A binder for the lipoyl-binding domain-containing protein from bacteria faced a mixed chemical problem. The site combined nonpolar methionine, leucine, proline and phenylalanine side chains, which favor burial, with a serine, a glutamate and backbone groups that need polar partners once water is displaced.

Target sequence: MRSTLKMPKVGDAVDEVVISEIQASIGAKITEGQTLFTVETDKTQVEVPAPFAGTVIEILIAVGDDVRTGAPTLVLEV

Starting nanobody (VHH): QVQLVETGGGLVQPGGSLRLSCTASGFTFSTRVMTWYRQAPGKQRELVAVIASLYDYTNYTDSVRGRFTISRDNTKNMVYLQMNSLKPEDTAVYYCNVQNGDSWGQGTQVTVSS

In silico complex, binder last:
């Protein structure tokens, strides 16, 4: 089953973040809780962990992108 | 030692509903991704639903999307599968597990027949 992971709400007043790093690679096997990418707010950096184990099929974001809460980020095969 | 106990299966008519329950022990339940699988006679076990621990995140195989709902109760170490609008093709033994877990319970039989 394929799962499109959406940008989580990283803070109560944060609706949009900037991608500062993408640790995930297409084809990589990841475990639950593994850091997929890092985002930057005006106050801090936040690592975004995988909600499930799976294989990275597609990466829909790039470093430097402005990404809203709920926007698609990457696709896992679960 | 991981232990999974599935209950709630039975015989139902097409269009009917069942709620499956899974009691889990032998690991820290609240931090683990939980899954439901099913196995029909002569077929490989297939993933049906998944529920994350880190977010309010669920997903389903296409054949059950919109009909089945996975949920969990971390205070009771339980995971559930609400199955609505059941079809004959949903007939299978249903198993819960941690994601990629190697230990299996007995499962619970669901039979959908007129």
């Amino acid at each position: 089953m394929r799962s499109t992971l959406k940008m989580p709400k990283v803070g109560d007043a944060v609706d949009e973040v900037v991608i500062s790093e993408i640790q995930a690679s297409i084809g990589a096997k990841i475990t639950e809780g593994q850091t997929l990418f890092t985002v930057e707010t005006d106050k801090t950096q936040v690592e975004v962990p995988a909600p499930f184990a799976g294989t990275v099929i597609e990466i829909l974001i790039a470093v430097g992108d402005d990404v809203r809460t709920g926007a698609p980020t990457l696709v896992l095969e679960v | 030692q991981v232990q999974l106990v599935e209950t709630g299966g039975g015989l139902v008519q097409p269009g009917g509903s069942l709620r499956l329950s899974c009691t889990a022990s032998g690991f820290t339940f609240s931090t683990r991704v939980m899954t439901w699988y099913r196995q029909a006679p002569g077929k490989q076990r297939e993933l049906v639903a998944v529920i994350a621990s880190l977010y309010d995140y669920t997903n389903y195989t296409d054949s059950v999307r919109g009909r089945f709902t996975i949920s969990r109760d971390n205070t009771k170490n339980m995971v559930y599968l609400q199955m609505n609008s059941l079809k004959p093709e949903d007939t299978a033994v249903y198993y819960c597990n941690v994601q990629n877990g190697d230990s299996w319970g007995q499962g619970t039989q669901v039979t959908v027949s007129s």

All structures and effects described here came from computation, not experiment. Numbering runs sequentially along each chain, and residues belong to the binder unless assigned to the target. Each variant was made from and compared with the reference, the best design up to that point.

Initially, the second binding loop, CDR2, supplied most of the interface. Val50, Ala52 and Tyr57 gathered around target Phe52, joined by Val33 from CDR1, while Gln99 in CDR3 reached target Ala53.

## Variant 1

Val50Ala/Ile51Pro/Asn59Asp brought a decline in predicted affinity from the reference. Val50 had rested against target Phe52, Asn59 had met target Met1 and hydrogen-bonded to target Ser3, and Ile51 had lacked a steady contact. The variant could not be placed reliably. Alanine may have left a gap, or proline may have distorted the backbone, but their effects were not separated.

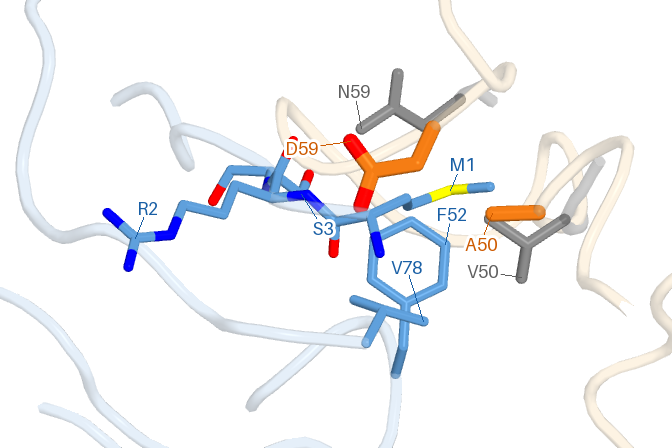
Asn59Asp and Val50Ala laid onto the reference pose near target Met1, Ser3 and Phe52, with old side chains gray, new ones orange and target residues blue. In every panel, a dashed line is a polar contact in that particular model; the text counts only contacts that most of the models share.

## Variant 2

Thr31Lys was predicted to benefit binding and was carried forward. Both threonine and lysine only grazed target Glu32. Elsewhere, Tyr57 moved its hydrogen bond from the backbone of target Thr4 to that of target Lys6, and Asn59 lost its bond to target Ser3. Attraction to the glutamate was conceivable, but the contacts did not clearly explain the gain.

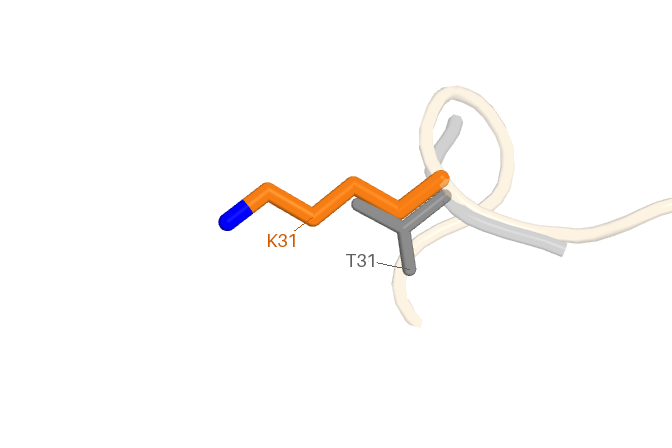
Thr31Lys, with no target residue near enough to be drawn.

## Variant 3

Carrying Arg32Lys/Tyr57Asp/Asn100Gly, the modelled complex appeared less stable than the reference. Arg32 had formed a salt bridge with target Glu32, Tyr57 had covered target Leu5, Pro51 and Phe52, and Asn100 had brushed target Ala53. No dependable binding geometry emerged, so the cause remained open.

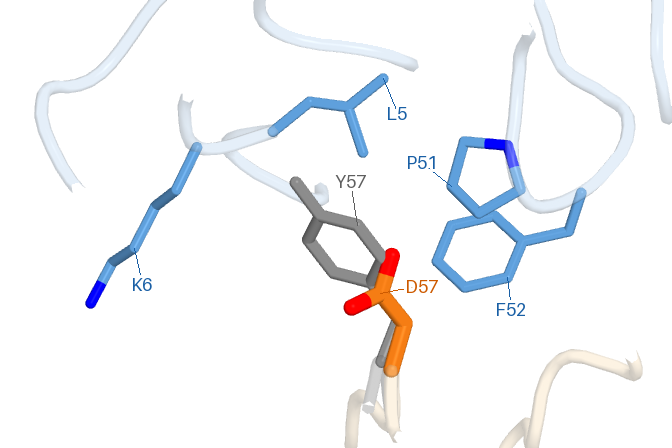
Tyr57Asp beside target Leu5, Lys6, Pro51 and Phe52.

## Variant 4

Arg32Gln/Tyr55Asn/Tyr57Asp produced no real departure in predicted affinity, and the reference stayed. Gln32 gave up the salt bridge, Asn55 lost the tyrosine's contact with target Pro8, and Asp57 only skimmed target Pro51 and Phe52. The Val33 backbone also released target Glu32.

New contacts may have compensated: Ser53 hydrogen-bonded to that glutamate, Leu54 leaned against it, and Asn59 regained its bond to target Ser3. An aromatic ring at position 57 was thus dispensable in this combination.

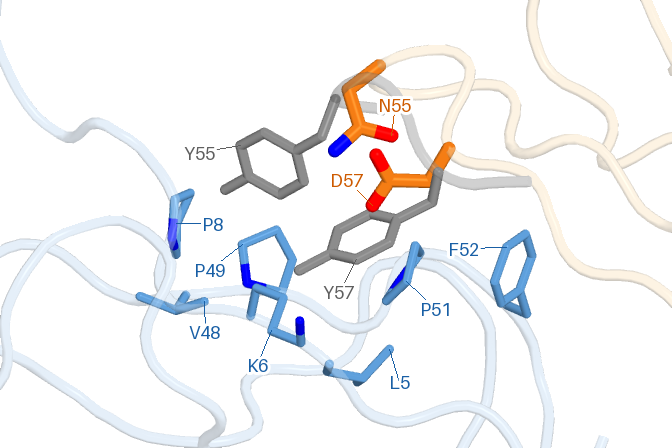
Tyr57Asp and Tyr55Asn with target Leu5, Pro8, Pro49, Pro51 and Phe52.

## Variant 5

Val33Asn/Tyr57Met/Asn59Tyr was predicted to be highly detrimental to binding. Val33 had lain against target Glu32 and Phe52, Tyr57 had covered the nonpolar patch, and Asn59 had bonded to the backbone of target Arg2. The variant's placement was uncertain. A polar amide beside the phenylalanine, or a bulky ring at position 59, could have fitted poorly.

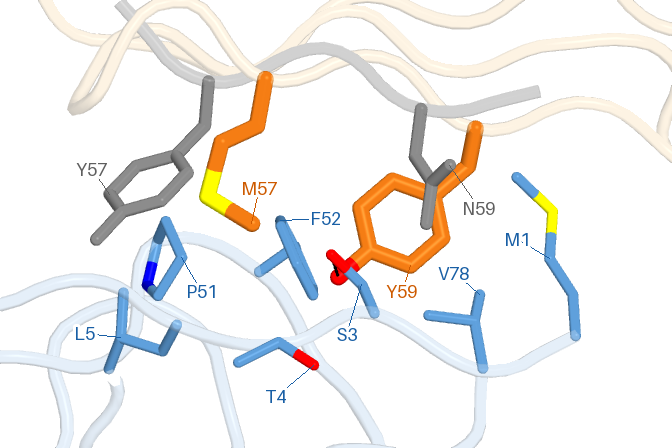
Tyr57Met and Asn59Tyr near target Met1, Ser3, Leu5 and Phe52.

## Variant 6

With Val50Ala/Ile51Glu/Tyr57Thr, the computed complex appeared far less stable and had no well-defined arrangement. All the original residues had touched target Phe52, although Ile51 did so only lightly. Shortening positions 50 and 57 together plausibly uncovered that ring, and the new charge at position 51 may have added a penalty.

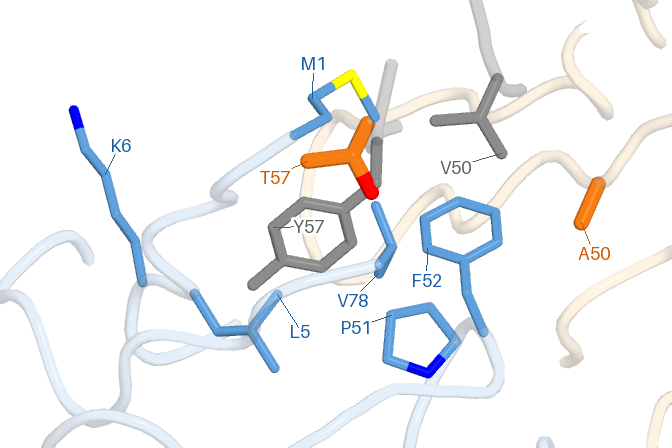
Tyr57Thr and Val50Ala with target Met1, Leu5, Pro51 and Phe52.

## Variant 7

Ala52Trp caused a steep decline in predicted affinity. The alanine's methyl group had nestled against target Pro51 and Phe52, whereas the tryptophan variant found no convincing fit. Because the substitution came alone, the loss could be assigned to it, most likely because the large indole ring lacked room.

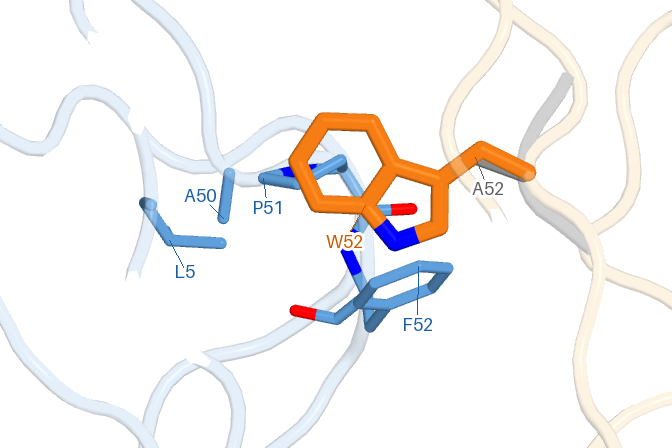
Ala52Trp laid onto the reference pose beside target Leu5, Ala50, Pro51 and Phe52.

## Variant 8

Val50Ile/Tyr57Met/Asn59Asp was predicted to be highly beneficial for binding and became the reference. Ile50 kept target Phe52 and extended to target Met1. Met57 preserved the tyrosine's nonpolar contacts without its hydrogen bond, while Asp59 traded target Met1 and Arg2 for packing and a hydrogen bond with target Ser3, whose hydroxyl suits a carboxylate.

Around target Glu32, contacts from Ser53 and Leu54 replaced the Arg32 salt bridge and the Val33 backbone bond. Tyr55 bonded to the backbone of target Pro49, and Ala52 left target Phe52. Met57 and Asp59 had each appeared in a losing variant, a reminder that a combination's outcome need not apply to its parts.

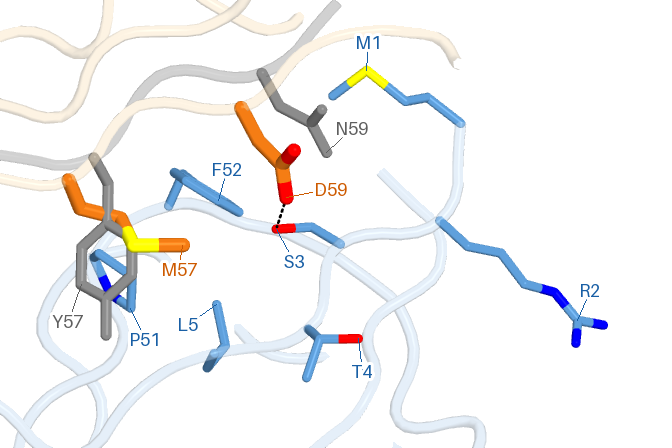
Tyr57Met and Asn59Asp among target Met1, Ser3, Leu5, Pro51 and Phe52.

## Variant 9

Carrying Ile50Val, the modelled complex appeared less stable, so isoleucine stayed. Valine still reached target Met1 and Phe52, leaving the partners unchanged. This reversal isolated a preference at position 50, probably because isoleucine's extra carbon filled the space more snugly.

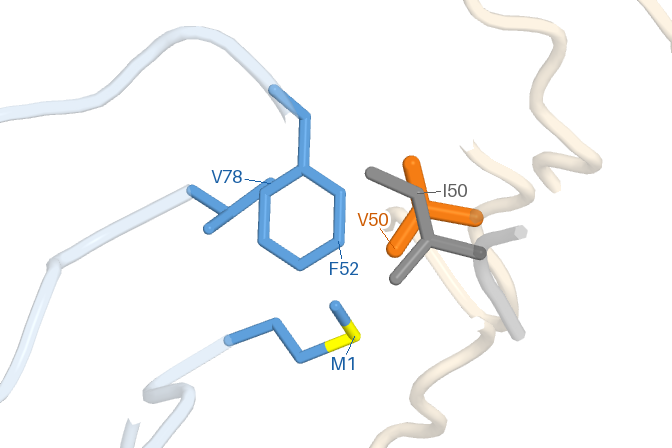
Ile50Val near target Met1, Phe52 and Val78.

## Variant 10

Gln99Val lowered predicted affinity relative to the reference. Glutamine had touched target Ala53 and hydrogen-bonded to its backbone, whereas valine made no lasting contact. Ala52 regained target Phe52, but Leu47 lost target Val78. The short, nonpolar side chain apparently lacked the reach and bonding group that this position used.

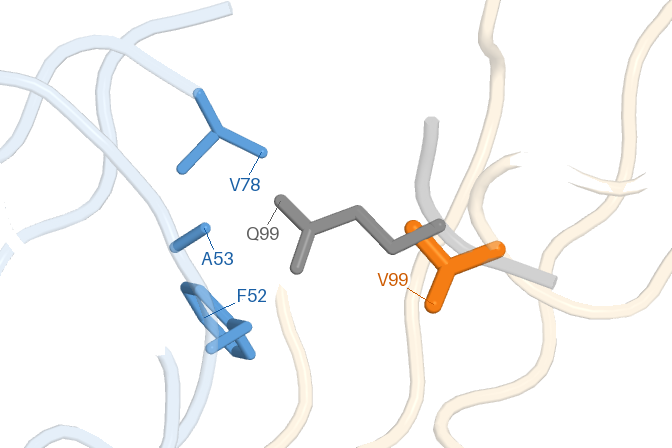
Gln99Val with target Phe52, Ala53 and Val78.

## Variant 11

Ile50Val/Met57Phe/Asp59Asn was predicted to harm binding greatly. Val50 lost target Met1, although Phe57 retained the nonpolar contacts and Asn59 bonded to target Ser3 and the backbone of target Arg2. Farther out, Leu47, Leu54 and Thr61 separated from target Val78, Glu32 and Met1, respectively. Looser packing may have outweighed the added hydrogen bonding.

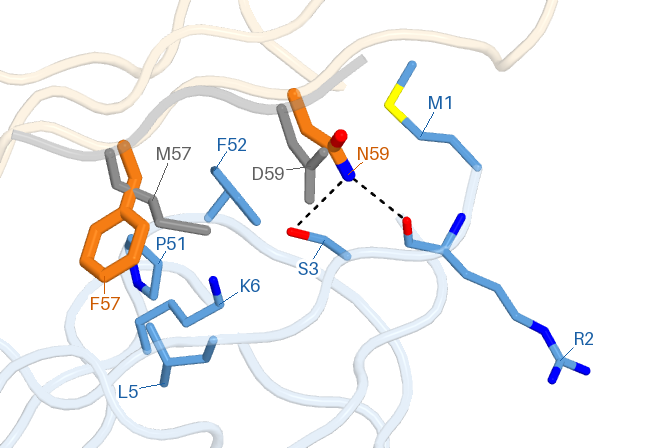
Met57Phe and Asp59Asn beside target Met1, Arg2, Ser3, Leu5 and Phe52.

## Variant 12

With Lys31Thr/Arg32Asn/Met57Tyr, the computed complex appeared more stable, and this variant became the reference. Position 31 still only grazed target Glu32, and position 32 had no steady partner before or after. Tyr57 covered target Leu5, Pro51 and Phe52 as methionine had, and restored the bond to the backbone of target Lys6. That bond offered the simplest explanation, though the CDR1 substitutions could have contributed.

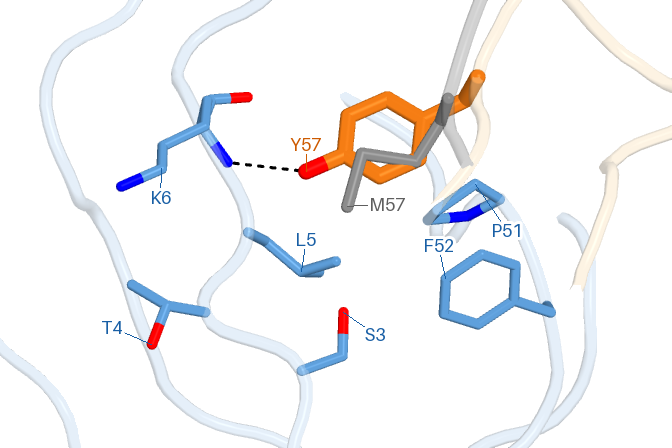
Met57Tyr with target Leu5, Lys6, Pro51 and Phe52.

## Variant 13

Ala52Ile/Leu54Glu/Tyr55Arg led to a large drop in predicted affinity. Ala52 and Tyr55 had both lain against target Pro51, Tyr55 had bonded to the backbone of target Pro49, and Leu54 had touched target Glu32. With no trustworthy structure for the variant, crowding at position 52, repulsion between glutamates and loss of ring packing against proline were all possible causes.

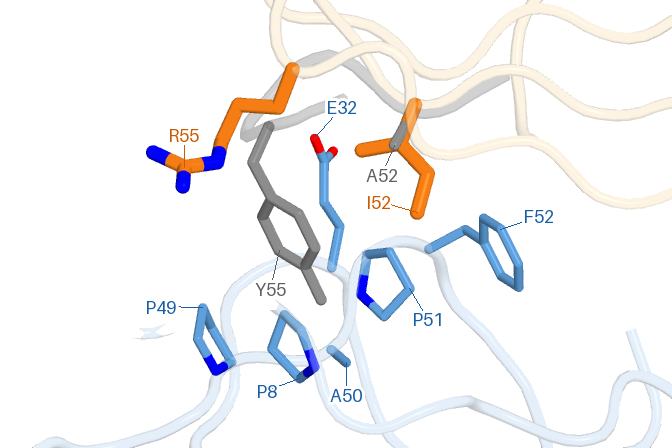
Ala52Ile and Tyr55Arg laid onto the reference pose near target Pro8, Glu32, Pro49, Pro51 and Phe52.

## Variant 14

Thr31Lys/Tyr57Phe/Asp59Asn was computed to be strongly detrimental to binding. Lys31 remained peripheral, and Phe57, lacking a hydroxyl, lost the bond to target Lys6. Asn59 kept target Ser3 and added target Met1 and Arg2, but Ile50 and Thr61 both lost that methionine. Since Thr31Lys alone had helped earlier, the other substitutions were the likelier causes.

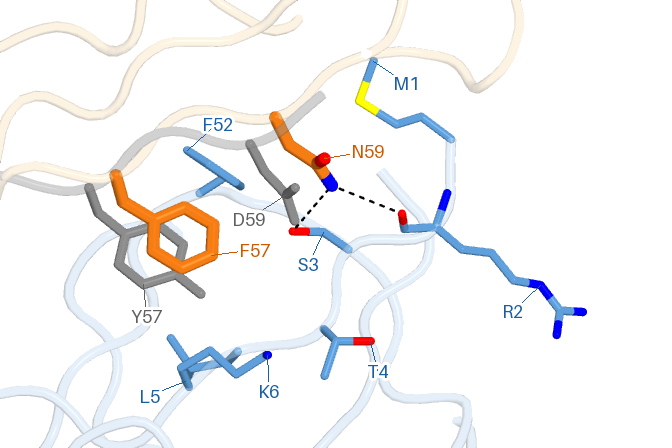
Tyr57Phe and Asp59Asn with target Met1, Arg2, Ser3, Leu5 and Lys6.

## Variant 15

Carrying Ile50Asn/Tyr57Phe/Asp59Gly, the modelled complex appeared much less stable, and its geometry was unresolved. The substitutions put a polar group where isoleucine had met target Met1 and Phe52, and removed the groups that had bonded to target Lys6 and Ser3. Packing and hydrogen bonding probably suffered together.

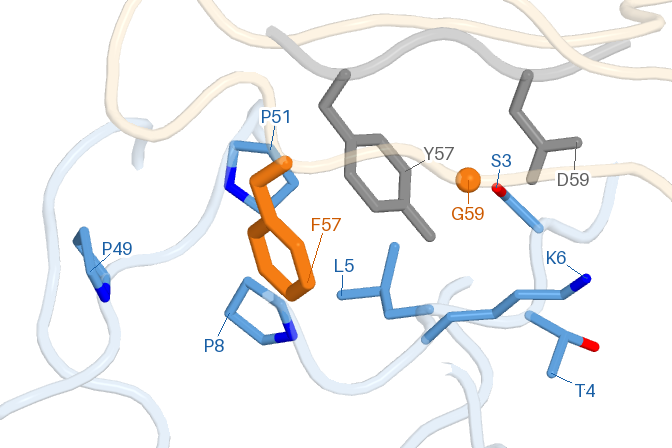
Tyr57Phe and Asp59Gly near target Ser3, Leu5, Lys6 and Pro51.

## Variant 16

Ile50Val/Tyr57Phe/Asn100Glu gave a sharp decline in predicted affinity. Val50 and Phe57 kept their nonpolar partners, and Glu100, like asparagine, only brushed target Ala53. The visible loss was the bond to target Lys6, which may have compounded the cost of valine seen earlier. An effect of the new charge could not be excluded.

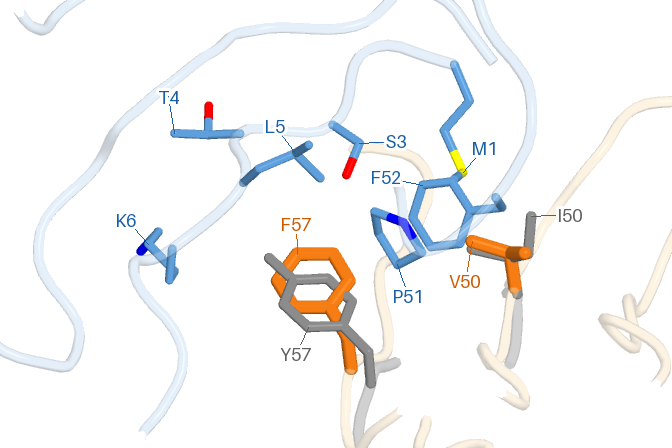
Tyr57Phe and Ile50Val beside target Met1, Leu5, Lys6, Pro51 and Phe52.

## Variant 17

Asp59Asn/Gln99Phe/Asn100Val was predicted to be very unfavorable for binding and yielded no credible placement. Asp59 had held target Ser3, while Gln99 had bonded to target Ala53, with Asn100 at its fringe. Phenylalanine could not reproduce the glutamine's hydrogen bond, which may account for part of the loss.

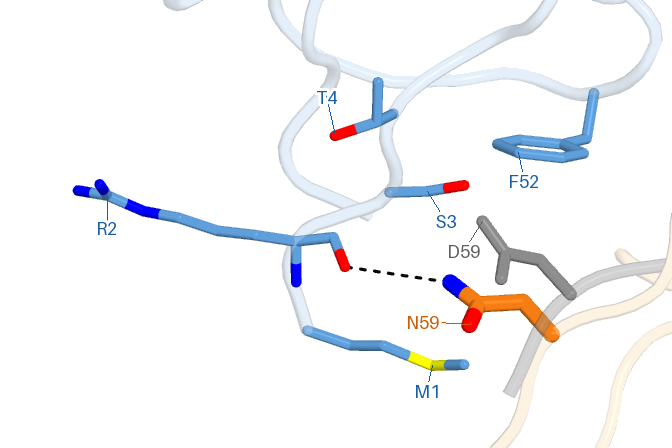
Asp59Asn with target Met1, Arg2, Ser3, Thr4 and Phe52.

## Variant 18

With Gln99Leu, the computed complex appeared less stable than the reference. Leucine left target Ala53 and settled against target Val78, while Tyr57 gained a bond to the backbone of target Thr4. These gains did not compensate. Together with Gln99Val, this suggested that the glutamine's polar contact mattered more than nonpolar bulk.

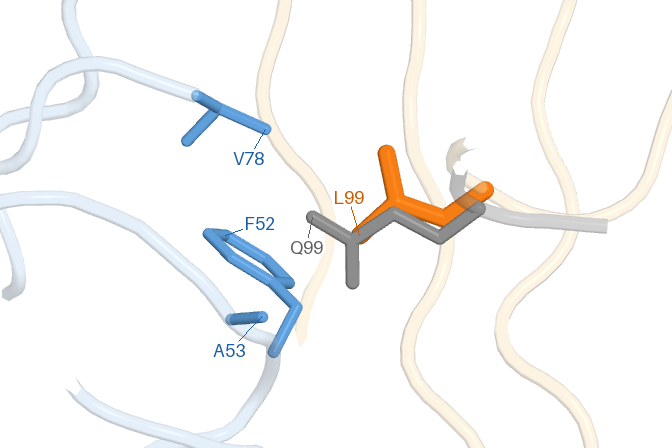
Gln99Leu near target Phe52, Ala53 and Val78.

## The resulting design

Variant 12 was the best overall, with predicted binding far better than at the start. Its net substitutions were Arg32Asn/Val50Ile/Asn59Asp, since positions 31 and 57 had returned to their original residues.

Final sequence: QVQLVETGGGLVQPGGSLRLSCTASGFTFSTNVMTWYRQAPGKQRELVAIIASLYDYTDYTDSVRGRFTISRDNTKNMVYLQMNSLKPEDTAVYYCNVQNGDSWGQGTQVTVSS

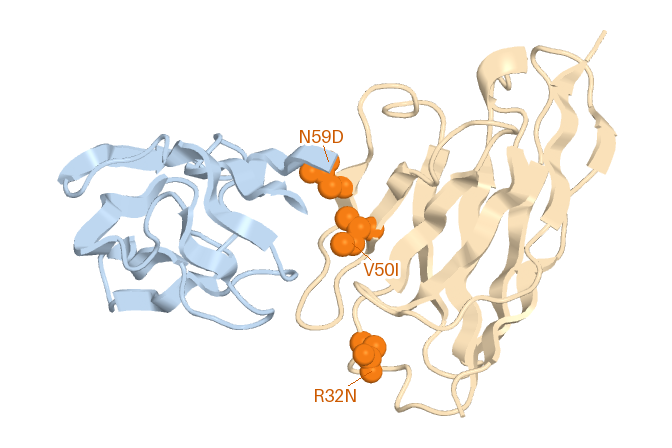
The whole final complex, with the target pale blue, the binder pale orange and side chains that differ from the start as orange spheres.

The predictions favored a close nonpolar fit bordered by hydrogen bonds. In the confidently modelled final interface, Val33, Ile50 and Tyr57 surrounded target Phe52, while Leu47, Ile50 and Thr61 covered target Met1. Single substitutions gave the firmest preferences: isoleucine over valine at position 50, small alanine over tryptophan at 52, and hydrogen-bonding glutamine over valine or leucine at 99.

Combined substitutions pointed more tentatively to tyrosine at 57, for both packing and a backbone bond, with methionine a workable alternative, and to aspartate at 59, facing target Ser3. Ser53 and Leu54 engaged target Glu32, and Tyr55 lay along target Pro49 and Pro51. The predictions argued against shrinking position 50, adding bulk at 52 or making 99 nonpolar. Phenylalanine at 57 and a return to asparagine at 59 also fared badly each time, although neither was tested alone.